Client: The target is a phage protein from Acinetobacter, with this sequence: MKITLLEVQKVFTDMLNHRISREQAEAWAATKMNALDNNELFFDPATTEDLLWEAVLYLSGIGLKIAPDKYMENEDGIKEMFDSYWN

The binder is a nanobody that starts as: QLQLVESGGGLVQAGGSMRLSCAASGTISGYFMGWHRQAPGKQRELVARIFGERTFYDDSVKGRFTISRDNTKNTVYLQMNSLKVEDTAVYYCAAVGRYGVGGGGFLLYWGQGTQVTVSS

Backbone model:
């Protein structure tokens, strides 16, 4: 299984534009995490491994809530995180 | 189980500075670490968080507070400068990370909190 900068960027933008839920972004990240745990995940290009891995870890917890109606991370936080990777 | 212990809170005059520490019982490398606060009569709210080298701050504290981490000490810090009365709250350390190898899923860990009181 391969992971690219463009793929991760699309997950962030789809989530920020409400085309997917945070839980759907989490599910996508869980698939990548499982592939990594099985030594089946390849970072393309390999030089982006640290960046892409950090982004996958971030998205893996993006649906966590601190209260029934309140996510741990707010939308401004998601946008700043996204901007820190690509801007 | 990761355990978090906050310290450094207390009474400070407005305009003053204070540094909070959050000591973790294990490695914090790869954890989403943050500080939240709960003022009297309010919900707990995010103040700042750090993930890798990337930081986020609530607008109410931006420019005044700095979050940092020391992975060799498994400790996260919140440096609070130019404190205001509205910063008065219980401050909680939070960590988000994987639940063990092969366990799957992510867990949210909280400390017990440290009181910060800013007097005018």
């Amino acid at each position: 299984m391969k992971i690219t900068l463009l793929e991760v960027q699309k997950v962030f933008t789809d989530m920020l534009n409400h085309r997917i839920s945070r839980e759907q972004a989490e599910a996508w990240a869980a698939t990548k995490m499982n592939a990594l745990d099985n030594n089946e995940l390849f970072f393309d290009p390999a030089t982006t491994e640290d960046l892409l891995w950090e982004a996958v870890l971030y998205l893996s917890g993006i649906g966590l809530k601190i209260a029934p109606d309140k996510y741990m991370e707010n939308e401004d936080g998601i946008k700043e995180m996204f901007d820190s990777y690509w801007n | 189980q990761l355990q978090l212990v906050e310290s450094g809170g207390g009474l400070v005059q407005a305009g003053g500075s204070m540094r909070l520490s959050c000591a973790a019982s294990g490695t914090i490398s790869g954890y989403f670490m943050g500080w939240h606060r709960q003022a009297p009569g309010k919900q707990r709210e995010l103040v700042a968080r750090i993930f890798g080298e990337r930081t986020f701050y609530d607008d109410s504290v931006k420019g005044r507070f700095t979050i940092s981490r020391d992975n060799t000490k498994n400790t996260v810090y919140l440096q609070m400068n130019s404190l205001k009365v509205e910063d008065t709250a219980v401050y909680y350390c939070a960590a988000v990370g994987r639940y063990g190898v092969g366990g799957g899923g992510f867990l949210l860990y909280w400390g017990q909190g440290t009181q910060v009181t800013v007097s005018s």

Consultant: Every structure I describe, and every gain, loss or lack of change in binding, is computed rather than measured.

Client: Numbering sequentially along each chain, does G52S in the binder's CDR2 tighten or loosen binding?

Consultant: Neither, by the prediction. G52 only grazes target E54, whereas serine rests against it and forms a hydrogen bond. Binder L108 also picks up target L64. These extra contacts bring no evident benefit, so the starting design remains the parent sequence, the best so far and the basis for the next substitution.

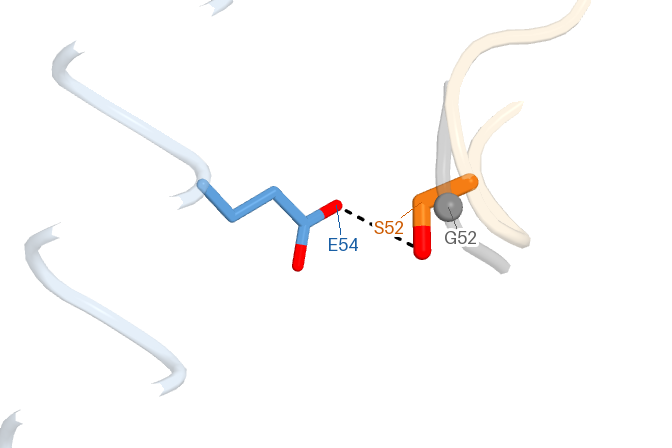
G52S beside target E54, with the old side chain in gray, the new one in orange and the target in blue. Dashes in these pictures mark polar contacts in a single prediction; the text goes by what most predictions agree on, which may be fewer bonds.

Client: Would R54F likely compromise the binder's hold?

Consultant: Yes, a weaker hold is predicted. R54, in CDR2, forms a salt bridge with target E54, lies against M81, S84 and Y85, and hydrogen-bonds to the S84 backbone. The new design cannot be placed reliably on the target, but phenylalanine could supply neither polar interaction, which may explain the loss.

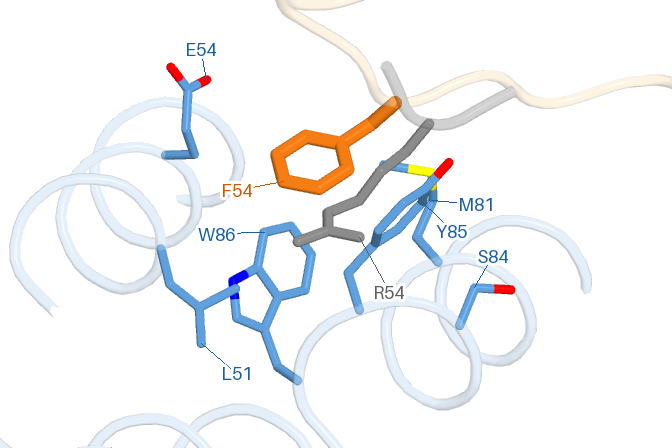
R54F with target E54, M81, S84 and Y85.

Client: Up, down or flat: binding after R98M in CDR3?

Consultant: Flat, as modelled. R98 touches target M33 and pairs with the charge of D37, while methionine meets L57 instead. Binder F106 trades target M33 and S60 for L64, and binder F56 gains target N74. Gains and losses may cancel, and the parent sequence keeps R98.

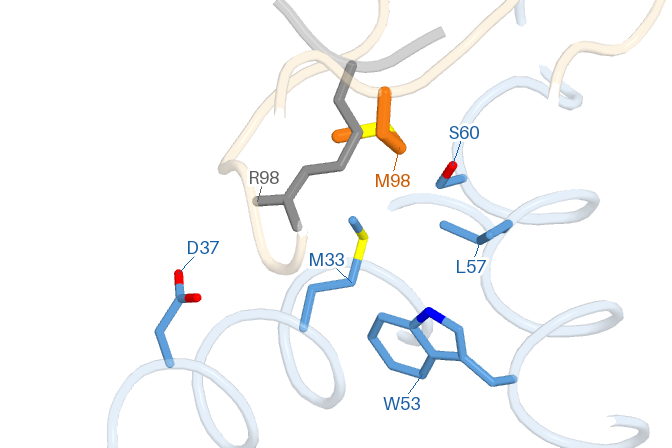
R98M with target M33, D37, L57 and S60.

Client: In your view, is R49Y a gain or a loss for binding?

Consultant: A predicted loss. This CDR2 arginine makes a salt bridge to target E73 and a hydrogen bond to the G77 backbone. Where tyrosine would sit is uncertain, but a rigid, neutral ring probably cannot reproduce that pairing.

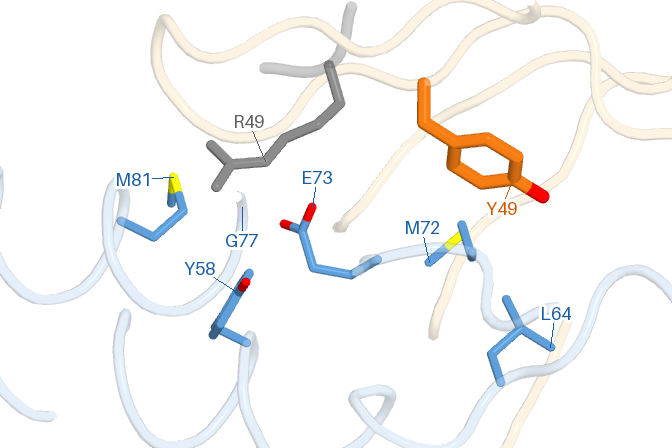
R49Y with target Y58, E73, G77 and M81.

Client: With L108W in CDR3, is binding tightened or loosened?

Consultant: Loosened, by the look of the prediction. L108 rests on target M72, a natural match of two nonpolar side chains. Tryptophan may be too bulky here, though there is no trustworthy structure to confirm it.

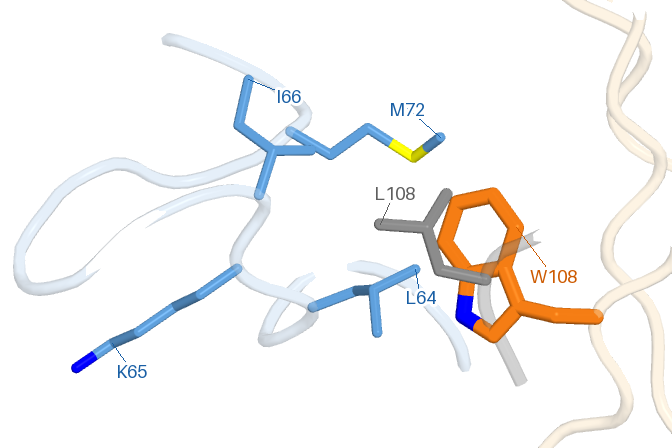
L108W with target L64, K65, I66 and M72.

Client: Is F56L likely to weaken the hold on the target?

Consultant: Yes, that is the expectation. The F56 ring, in CDR2, covers target D76, G77 and E80 on a helix. Glycine leaves a flat patch that an aromatic face may cover better than branched leucine, whose own placement is unresolved.

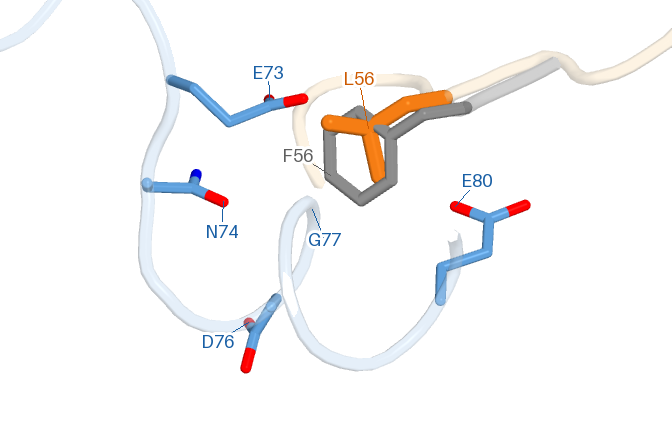
F56L with target D76, G77 and E80.

Client: Does binding go up, go down or stay flat after R54Y?

Consultant: Down, in the prediction, with no dependable bound arrangement. Tyrosine can donate a hydrogen bond but cannot replace the salt bridge to target E54. Both aromatic replacements fare worse, suggesting that arginine's charge and flexible reach matter here.

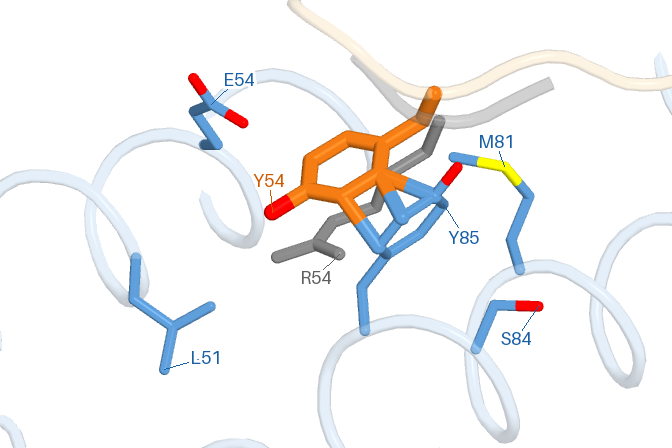
R54Y with target E54, M81, S84 and Y85.

Client: Would you call V96I in CDR3 a gain or a loss?

Consultant: Seemingly a loss in computed binding. V96 nestles against target L64 and M72. Isoleucine's contacts are uncertain, but it is similarly nonpolar and just one carbon larger, so space may be tight.

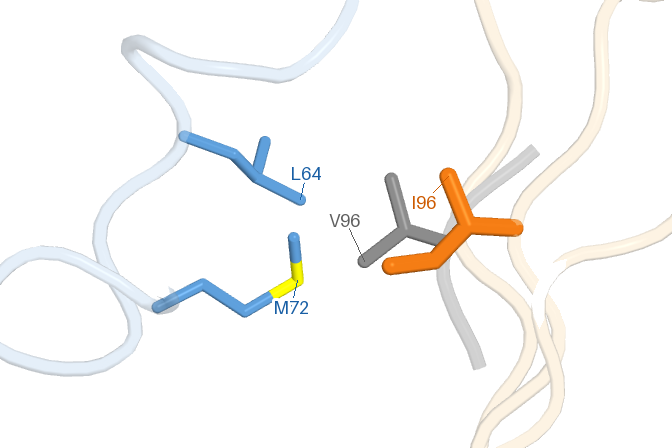
V96I with target L64 and M72.

Client: And does V96L tighten or loosen binding?

Consultant: It is predicted to loosen it. Leucine moves the branch away from the backbone, yet this design also lacks a reliable fit. I infer that the spot beside target L64 and M72 suits valine's smaller size.

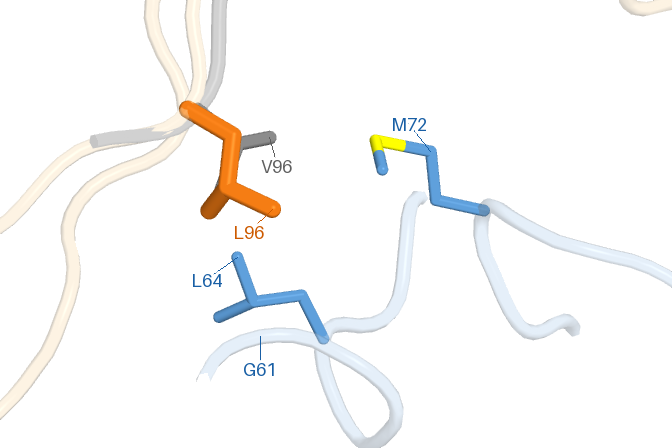
V96L with target G61, L64 and M72.

Client: Would L108V compromise the binder's grip?

Consultant: Probably so, according to the model. Valine is shorter than leucine and may fall short of target M72, although the structure is too uncertain to show that.

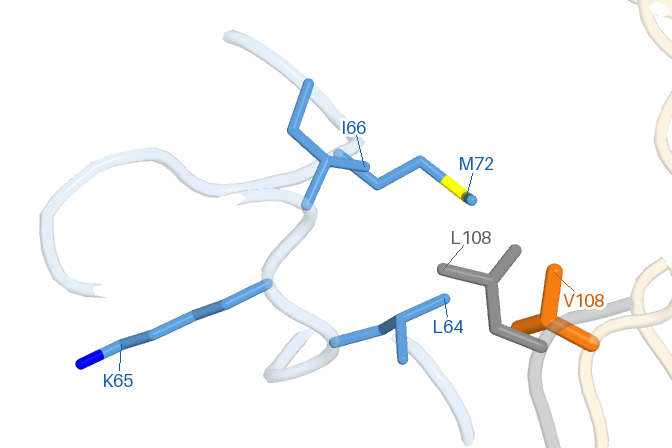
L108V with target L64, K65, I66 and M72.

Client: Up, down or flat for L108Y?

Consultant: Predicted binding goes down. Leucine's contact with target M72 gives way to no well-defined arrangement. With both larger rings and the smaller valine doing worse, this position seems to care about shape as well as nonpolar character.

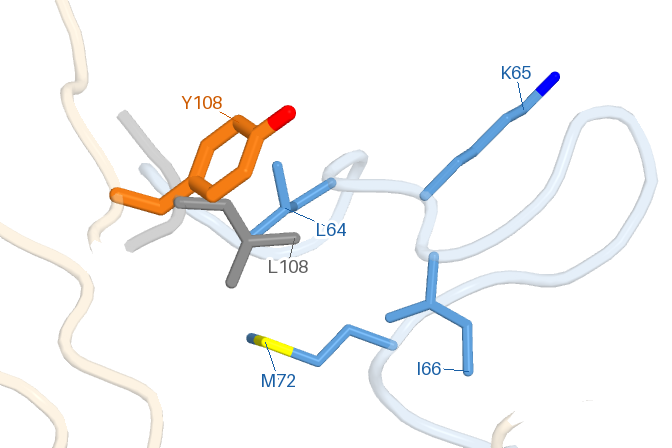
L108Y with target L64, K65, I66 and M72.

Client: Is L107E, next door in CDR3, a gain or a loss?

Consultant: A predicted gain. Neither leucine nor glutamate keeps a steady contact with the target. Elsewhere, binder framework residue H36 gains target I66, and binder F56 gains target N74. That last contact also appears with R98M, without benefit, so the contacts do not clearly explain the result. E107 joins the parent sequence.

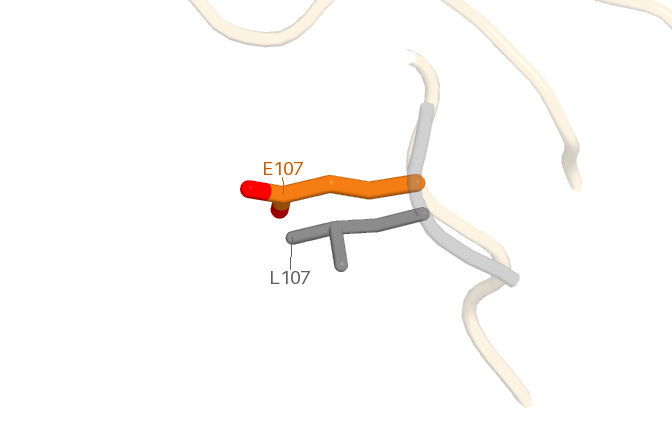
L107E, with no target residue near enough to be drawn.

Client: With G104H on that parent sequence, is binding tighter or looser?

Consultant: Looser, as computed. Neither residue engages the target consistently at this CDR3 position, so contacts offer no explanation. The loop may need glycine's backbone freedom, and G104 stays.

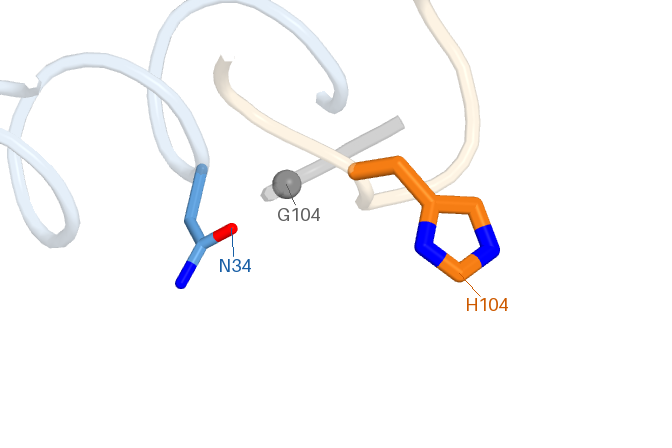
G104H with target N34.

Client: Would L108T likely undermine the hold?

Consultant: Yes, and the predicted loss is large. In this parent sequence L108 only brushes target L64, K65 and M72, yet with threonine no convincing complex emerges. A short, polar side chain may fail to cover that largely nonpolar patch or to support the shape of CDR3.

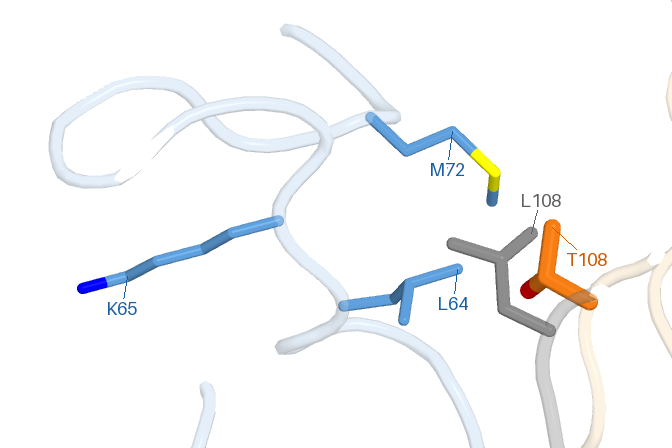
L108T with target L64, K65 and M72.

Client: Binding after F56K: up, down or flat?

Consultant: Far down, by the prediction. F56 now spans target N74, D76, G77 and E80. Lysine might seem a good partner for the two acidic residues, but it finds no reliable position. Together with F56L, this suggests the patch needs a broad ring more than an opposite charge.

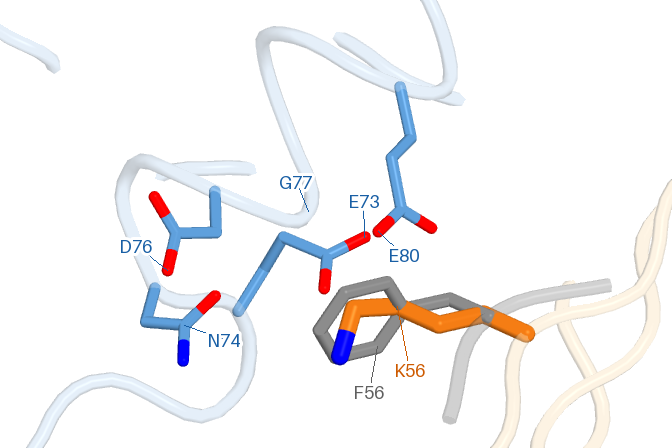
F56K with target N74, D76, G77 and E80.

Client: Do you see F32W in CDR1 as a gain or a loss?

Consultant: A large gain in predicted binding. F32 leans only on target Y58. Tryptophan keeps that contact, extends to M72 and E73, and hydrogen-bonds to E73. Binder R49 also settles against target E73, and binder D59 no longer sits close to the like charge of target D76. The larger ring and its NH donor plausibly drive the improvement, and W32 enters the parent sequence.

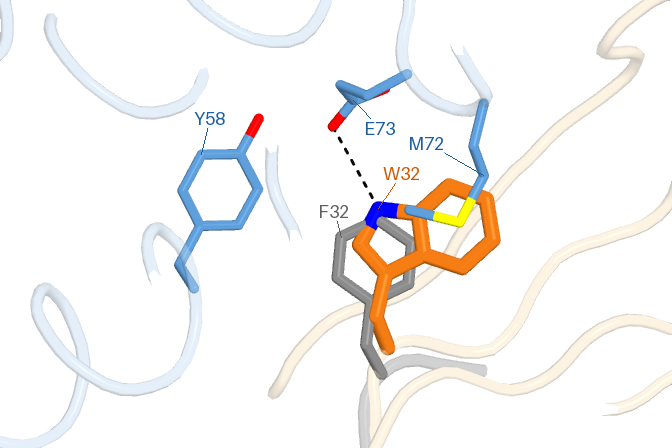
F32W with target Y58, M72 and E73.

Client: Does W32L then tighten or loosen binding?

Consultant: It loosens it, going by the model. Leucine still reaches target Y58 and M72 but loses both the packing and the hydrogen bond with E73. Binder R49 also loses its packing there, while binder F106 gains target G61. Engaging E73 therefore looks like part of tryptophan's advantage, and W32 stays.

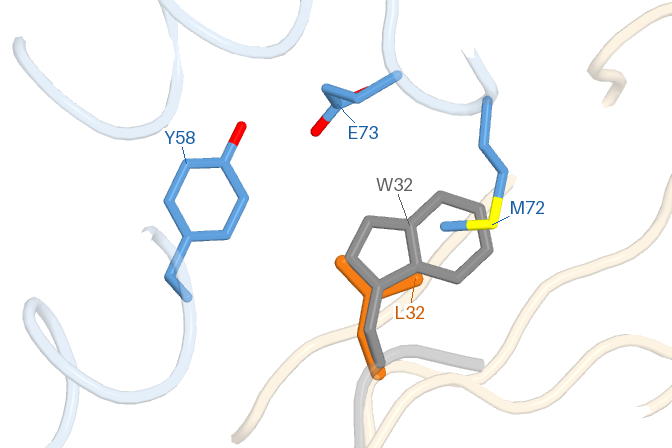
W32L with target Y58, M72 and E73.

Client: Would E107K likely compromise the hold?

Consultant: Unlikely; the predicted hold stays about the same. Both residues merely skim target L64, although binder W32 loses its packing against target E73. Since reversing the charge matters so little, the earlier gain may come from replacing leucine with a polar residue. The parent sequence keeps E107.

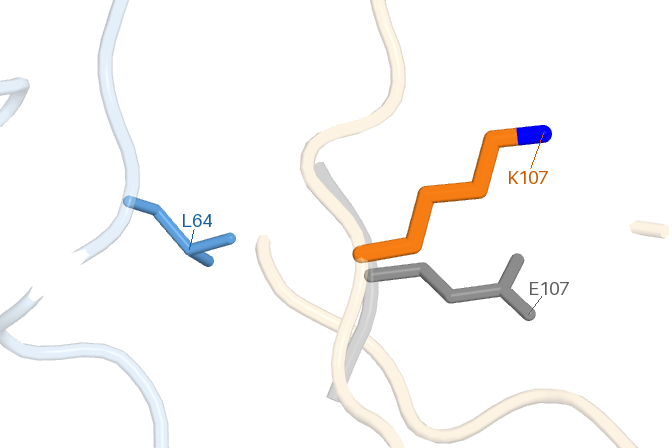
E107K with target L64.

Client: Which design comes out best overall?

Consultant: The one carrying F32W and L107E. It is predicted to bind far better than the start, with moderate confidence in the modelled interface. Its sequence is: QLQLVESGGGLVQAGGSMRLSCAASGTISGYWMGWHRQAPGKQRELVARIFGERTFYDDSVKGRFTISRDNTKNTVYLQMNSLKVEDTAVYYCAAVGRYGVGGGGFELYWGQGTQVTVSS

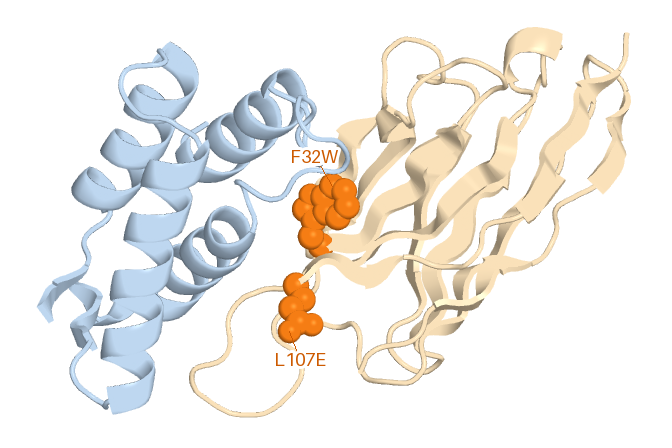
The whole final complex, with the target in pale blue, the binder in pale orange and the substituted side chains W32 and E107 as orange spheres.

Client: What does this target want from a binder?

Consultant: The predictions favor tryptophan at binder position 32, spanning target Y58, M72 and E73 and donating a hydrogen bond. In CDR2 they favor arginines at 49 and 54, paired with target E73 and E54 respectively, and phenylalanine at 56 over the helix around target G77. Near target L64 and M72 they prefer closely sized nonpolar side chains, valine at 96 and leucine at 108. Binder F51, F106 and W110 add aromatic contacts, though no substitution tests them.

Position 107 does well with either charge, and 98 accepts methionine without a gain. The predictions argue against aromatic replacements for R49 or R54, leucine or lysine at 56, leucine at 32, a larger residue at 96, shorter or aromatic residues at 108, and histidine in place of G104.